The target was the regulatory protein RecX from Cyclobacteriaceae: MSVPEKGNSVSGSKKNNSYSKALKKIAAYCAYQERAISEVVTKLDEIDLEEGEKEKILQNLIAQDFINEKRFVSSFVKGRFNLKRWGRVRIRQELKMRGISDQLVQEGLDLLQPEEYHDTLLHLADRKWKLTNESDLYKKKSKVGRFLIFRGFESDLVWEVVEQLETKDGL

The starting design was an 82-residue minibinder: MTKLERLKALADSLDTEEIVENFIITMEKYISEEEIKKILKKNPTPGELVDYIYEVLSKKINPEFAFEQALDVVEYVKMMNQ

The two are predicted to dock like this:
């Protein structure tokens, strides 16, 4: 529930120009790529605006579908997984830092295909294993596992994959 | 100092082998194995590898993505040293 702002605008010409410039700037910011509401708020905080004007811009952009958190979450999850090859733990953490609800986070993560997710984990594990120049097997397993955990893959899956690599290498 | 310059300096203070490994894994999605080998033959510093990541991915994707990816490469190694 927002309070309407219909105050007397004695110096409105200067402030109307500032509002209009800010609206255009933030619209372009949202059009360039999907944004979480928290990211738009942070961007608005960089702009010198009158009390209540940030909220008006935000509501305007939501109403015009420039901002849509379901669309943002879908794009974010797919982008981070497909381009950066992050695991679900890290993607969840990053979405929560951007103020996304637990429900939307889970809905987004559920978009990832289980076979593709596992294949990506296996690929990264194999690449790190082959590149790790470590003669101590315990240290090698630790380095590969921590690399995969840092990328955000679930620890139980990581250690299962590392065990598979050790067995395969021993053959 | 720019954020990129700070990141390069941080990278230069970290384990070179770990930075190289992370560079290879990160960049193989975007450039060929041949191109990676050519870059590594010059024996680049970790900071120079950060530059390569940023320059290549700024063109292929965008500068914000490029910096985030370079940061990922460096932050992993920094965390391992803690």
């Amino acid at each position: 529930m927002s309070v309407p702002e219909k105050g007397n605008s004695v110096s409105g010409s200067k402030k109307n120009n500032s509002y209009s410039k800010a609206l255009k700037k933030i619209a372009a910011y949202c059009a360039y790529q999907e944004r979480a509401i928290s990211e738009v708020v942070t961007k608005l905080d960089e702009i010198d605006l009158e009390e209540g004007e940030k909220e008006k811009i935000l509501q305007n952009l939501i109403a015009q579908d420039f901002i849509n958190e379901k669309r943002f979450v879908s794009s974010f999850v797919k982008g981070r997984f497909n381009l950066k090859r992050w695991g679900r733990v890290r993607i969840r953490q990053e979405l929560k830092m951007r103020g996304i609800s637990d429900q939307l986070v889970q809905e987004g993560l559920d978009l990832l295909q289980p076979e593709e997710y596992h294949d990506t984990l296996l690929h990264l594990a194999d690449r790190k294993w082959k590149l790790t120049n470590e003669s101590d097997l315990y240290k090698k397993k630790s380095k590969v596992g921590r690399f995969l955990i840092f990328r955000g893959f679930e620890s139980d899956l990581v250690w299962e994959v590392v065990e598979q690599l050790e067995t395969k290498d021993g053959l | 100092m720019t954020k990129l310059e700070r990141l390069k300096a941080l990278a230069d203070s970290l384990d070179t082998e770990e930075i190289v490994e992370n560079f290879i894994i990160t960049m193989e999605k975007y450039i060929s194995e041949e191109e990676i080998k050519k870059i590594l033959k010059k024996n680049p510093t970790p900071g120079e590898l950060v530059d390569y990541i940023y320059e290549v991915l700024s063109k292929k994707i965008n500068p914000e993505f490029a910096f985030e990816q370079a940061l990922d490469v460096v932050e992993y190694v920094k965390m391992m040293n803690q």

The site on RecX was largely helical and rich in basic residues, including R90, R127, K128 and R151, interspersed with the nonpolar L83, L131, F147 and F150. The binder faced it with helices 2 and 5. All structures and binding changes described here were predicted by computation, not observed. Each round mutated the best design so far, called the reference, and was judged against it.

Round 1 combined D72T and M80I in helix 5. All told, the variant was predicted to bind much more weakly. Binder D72 had formed a salt bridge with target R90 and a hydrogen bond with target W86, and neutral threonine kept neither. Binder M80 had lain against target K143 and R146, whereas the shorter, branched isoleucine only grazed R146. Either loss could have been responsible.

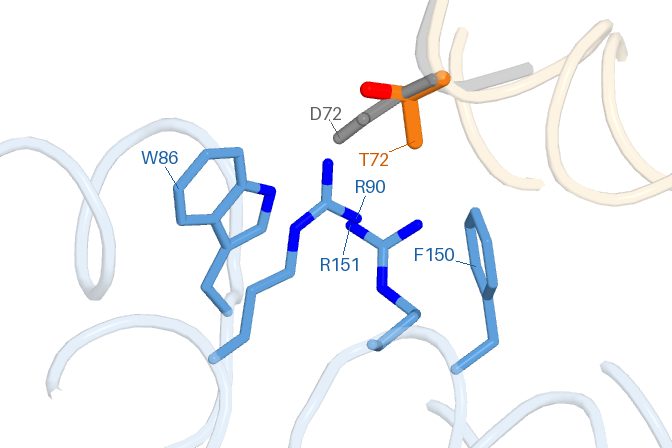
D72T beside target W86, R90, F150 and R151, with the old side chain gray, the new one orange and target residues blue. Throughout, dashed lines are the polar contacts of just the one model drawn; the text follows the consensus of the predictions, so the two can differ.

Round 2 introduced T26Y and E28R in helix 2. The mutant was expected to bind far less avidly than the reference, and could not be placed reliably on the target. Binder E28 had paired with target R127 and hydrogen-bonded to H123, so an arginine there probably met repulsion. The bulky tyrosine, replacing a threonine that only brushed target R85, may also have contributed.

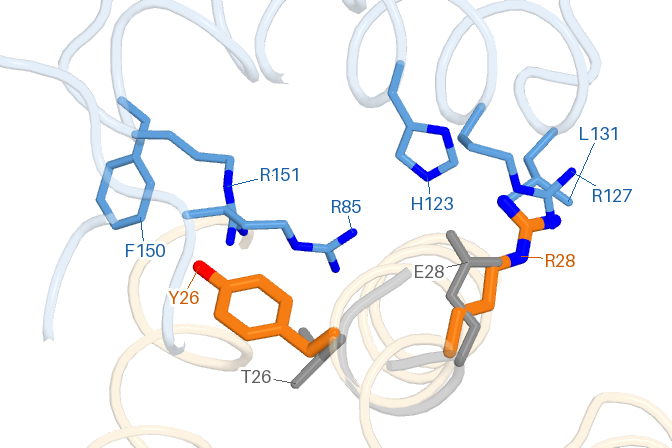
T26Y and E28R laid onto the earlier pose, near target R85, H123, R127 and R151.

Round 3 made E21W in helix 2 and Y76F in helix 5. With the reference as the baseline, the pair sharply lowered predicted affinity. Tryptophan spread across target R127, K128, L131, F147 and R151, but gave up the glutamate's salt bridge to K128. Phenylalanine still packed against target F147 and F150, but lacked the hydroxyl that had bonded to the K143 backbone. The binder shifted, and the added packing apparently could not repay the lost polar contacts.

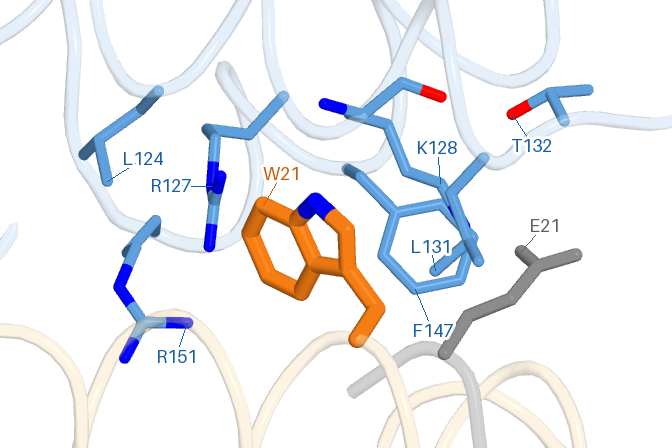
E21W among target R127, K128, L131, F147 and R151.

Round 4 tested K38E in helix 3. Its computed effect on binding was neutral. Neither side chain made lasting contact with RecX, which suggested that an acid gained little from this basic target without a partner in reach.

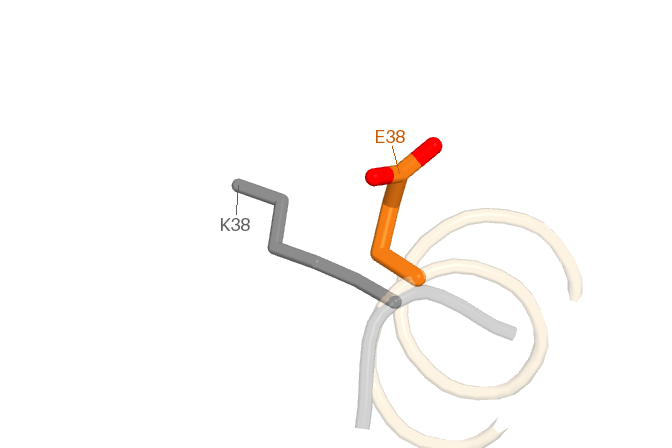
K38E, with no target residue close enough to be drawn.

Round 5 tested M79F in helix 5. The variant was predicted to keep about the affinity of the reference, which remained the starting design. Phenylalanine rested against target F150 as methionine had, one nonpolar side chain standing in for another.

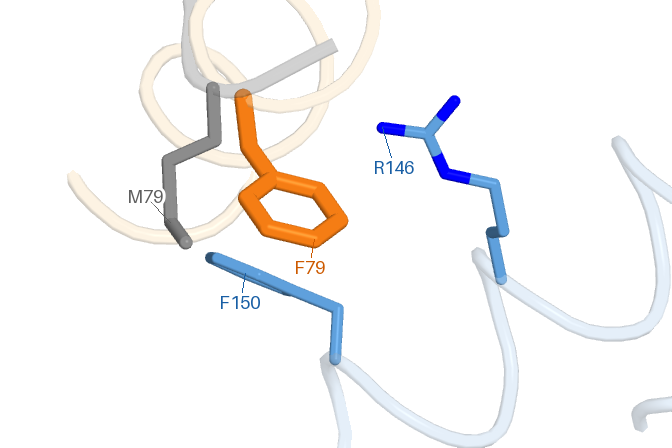
M79F beside target R146 and F150.

Round 6 paired Y30F in helix 2 with M79F. All told, the variant was predicted to bind more strongly, and it became the reference. Binder Y30 had hydrogen-bonded to the backbone of target L83, while F30 packed against that leucine, a natural partner for a nonpolar ring. Binder F79 now engaged target R146, through packing and a backbone hydrogen bond, as well as F150. Binder E28 also gained a salt bridge to target R85. Since M79F alone had been neutral, the gain seemed to require Y30F, either by itself or in concert with F79.

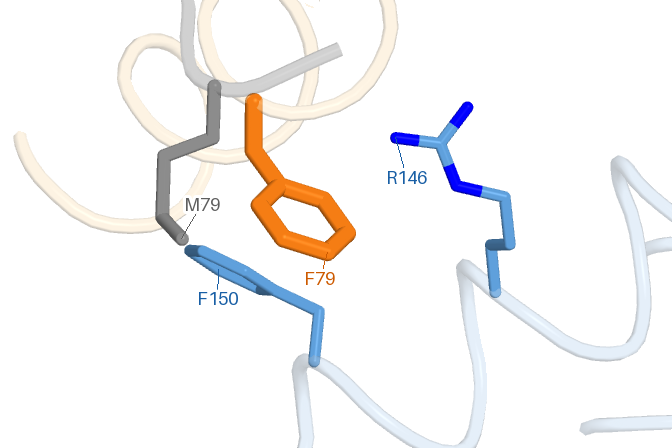
M79F, in the double mutant, beside target R146 and F150.

Round 7 made T26Q and F30I in helix 2. The mutant was expected to bind much less avidly than the reference. Glutamine reached target R151 and formed a hydrogen bond, but isoleucine scarcely met target L83, where the ring had packed. Binder I24 also lost its contact with target L131, and binder K29 its bond to the N82 backbone. A loosened helix 2 was a plausible cause, though the two mutations could not be separated.

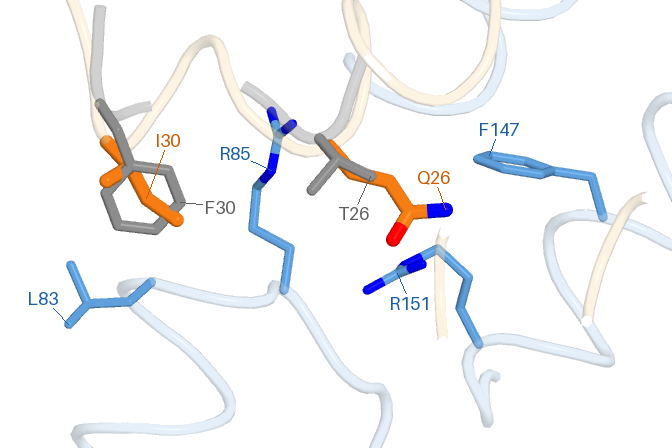
T26Q and F30I near target L83, R85, F147 and R151.

Round 8 tested I61V in helix 4. With the reference as the baseline, predicted affinity stayed about level. The isoleucine had only skimmed target L83, so little was lost when the smaller valine fell out of contact.

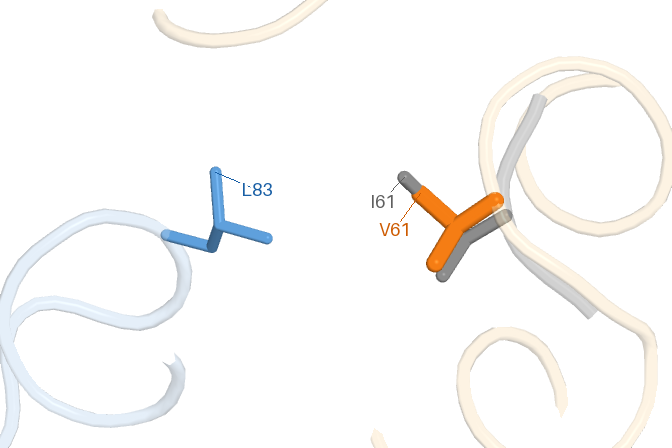
I61V near target L83.

Round 9 tested N22D in helix 2. Its computed effect on binding was an improvement, and the variant became the reference, carrying F30 and F79 with it. Asparagine had made only glancing contact with target F147 and R151. Aspartate, almost the same shape but negatively charged, formed a salt bridge with R151. Binder T26 gained a hydrogen bond to that same arginine, and binder E68 a salt bridge to target R98. Unlike K38E, this mutation placed an acid beside a basic partner, which probably explained the difference.

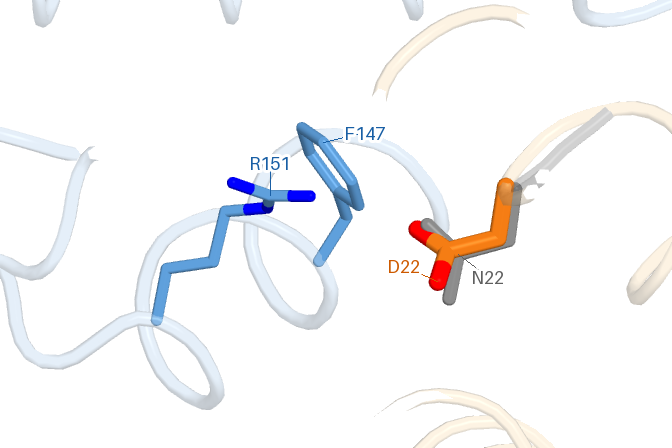
N22D beside target F147 and R151.

Round 10 combined K29R in helix 2 with E68D in helix 5. The variant was predicted to keep roughly the affinity of the reference and was not adopted. Arginine preserved the lysine's hydrogen bond to the target N82 backbone and its packing on R85, though it brought a positive charge close to the latter. The shorter aspartate lost the glutamate's salt bridges to target R80, K84 and R98 and its packing on W86, but escaped the like charge of target E94. The contacts did not readily explain why these losses cost so little.

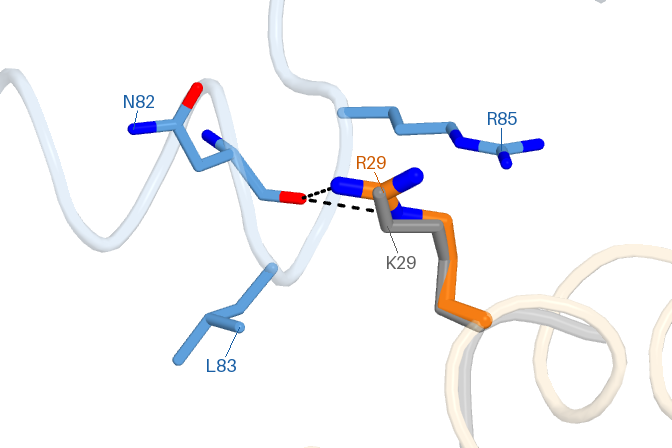
K29R beside target N82, L83 and R85.

Round 11 tested P63Q in helix 5. All told, the variant was predicted to bind no differently. Proline had lain just within reach of target Y32, and the substitution allowed a backbone hydrogen bond to it. That bond evidently added too little to displace the reference.

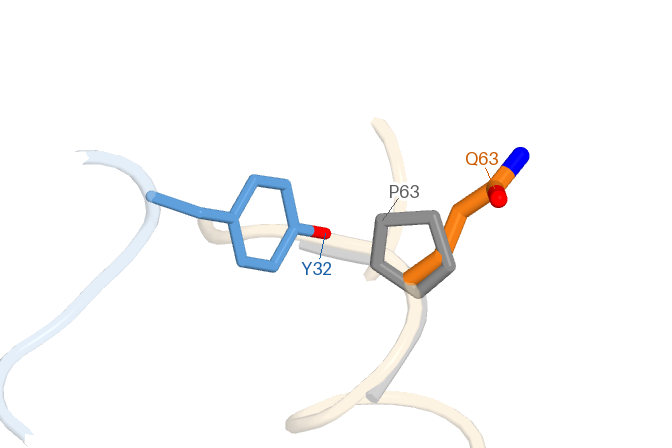
P63Q beside target Y32.

Round 12 made F79W and M80G in helix 5. The mutant was expected to bind less avidly than the reference. Tryptophan kept the packing on target F150 but lost the hold on R146, and glycine had no side chain to lay against target K143 and R146. In helix 2, binder D22 switched from target R151 to K128, and binder T26 also let go of R151. Glycine's tendency to destabilize helices may have compounded the lost packing.

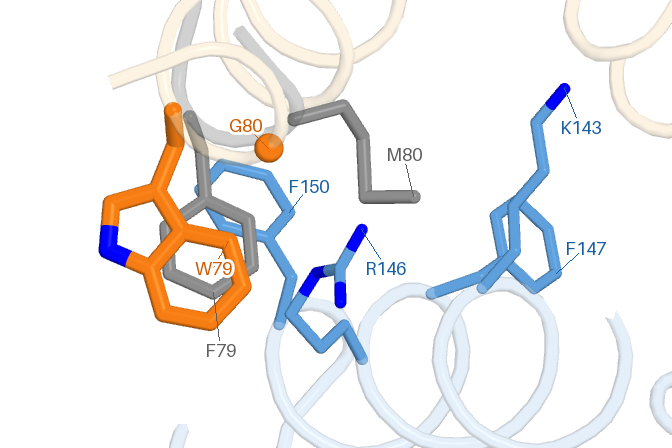
F79W and M80G near target K143, R146, F147 and F150.

Round 13 tested I25W in helix 2. With the reference as the baseline, it greatly lowered predicted affinity. Isoleucine had nestled among target R127, K128, L131 and F147, with a backbone hydrogen bond to R85. The binder now adopted a different pose, with the tryptophan against target R90, Q93 and F150, and the salt bridges from binder E18 and E21 to target K128 broke, as did that from E18 to K143. The original pocket was most likely too small for the indole ring.

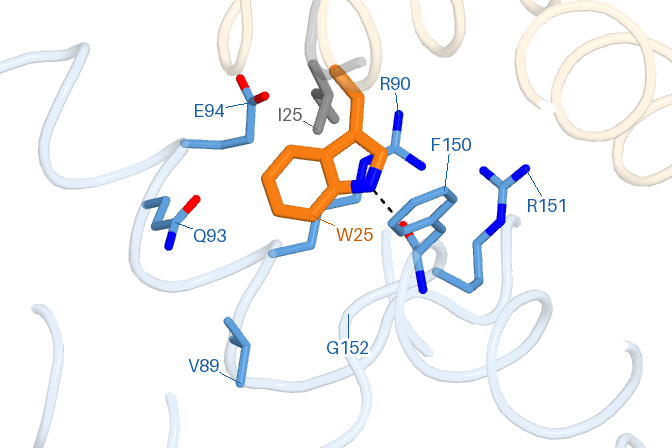
I25W, with the old binder laid onto the new pose, near target R90, Q93 and F150.

Round 14 combined D22M and E28R in helix 2. The computed effect on binding was a large reduction, with no dependable bound arrangement. Methionine could not replace the aspartate's salt bridge to target R151, and arginine put a positive charge where binder E28 had paired with target R85 and R127. The result echoed round 2, although E28R again had a companion mutation.

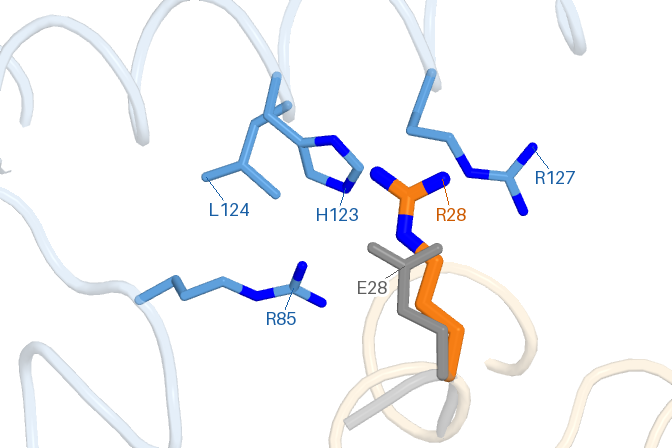
E28R laid onto the earlier pose, near target R85, H123, L124 and R127.

Round 15 made E28M in helix 2 and D72A in helix 5. The variant was predicted to lose much of its affinity, and its position on the target was uncertain. The mutations removed the acids that had engaged target R85, H123 and R127 from one helix, and W86 and R90 from the other. No positive charge had been added, so losing these pairings seemed sufficient to disrupt the complex, although the share of each was unknown.

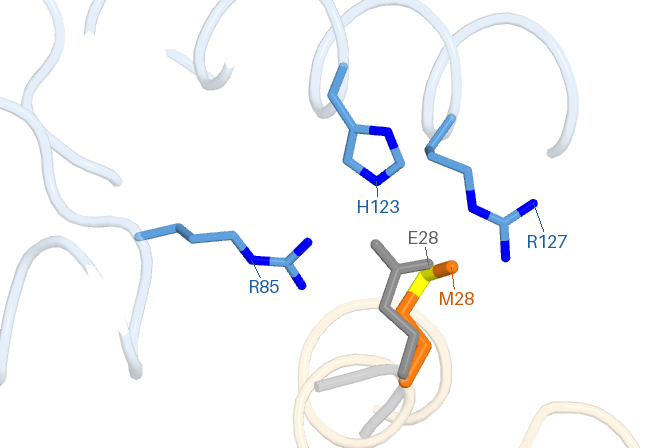
E28M laid onto the earlier pose, near target R85, H123 and R127.

The best design overall came from round 9 and carried N22D, Y30F and M79F. It was predicted to bind far more strongly than the starting design, with a confidently modelled interface.

Its sequence was: MTKLERLKALADSLDTEEIVEDFIITMEKFISEEEIKKILKKNPTPGELVDYIYEVLSKKINPEFAFEQALDVVEYVKFMNQ

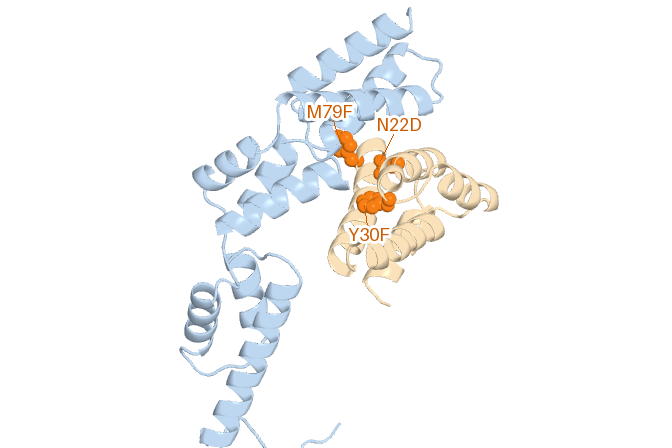
The whole final complex, with the target pale blue, the binder pale orange and side chains that differ from the start as orange spheres.

The predictions favored a binder that met the basic residues of RecX with well-placed acids. The clearest case was binder D22 against target R151. Binder E28 against target R85 and R127, D72 against R90, and E21 against K128 also appeared worth keeping, though each was changed only alongside another residue. Binder E68 tolerated shortening to aspartate, at least together with K29R.

Between the charges, the predictions favored nonpolar side chains of fitting size: isoleucine at binder position 25 in the pocket by target L131 and F147, phenylalanine at 30 against L83, and methionine at 80 along K143 and R146. Binder Y76 and F79 covered target F150, with methionine serving equally well at 79 in the starting design. The changes tried at binder positions 38, 61 and 63 offered no gain. The changes to avoid were neutralizing or reversing the paired acids, trimming the side chains at 30 and 80, and forcing a bulky ring into position 25.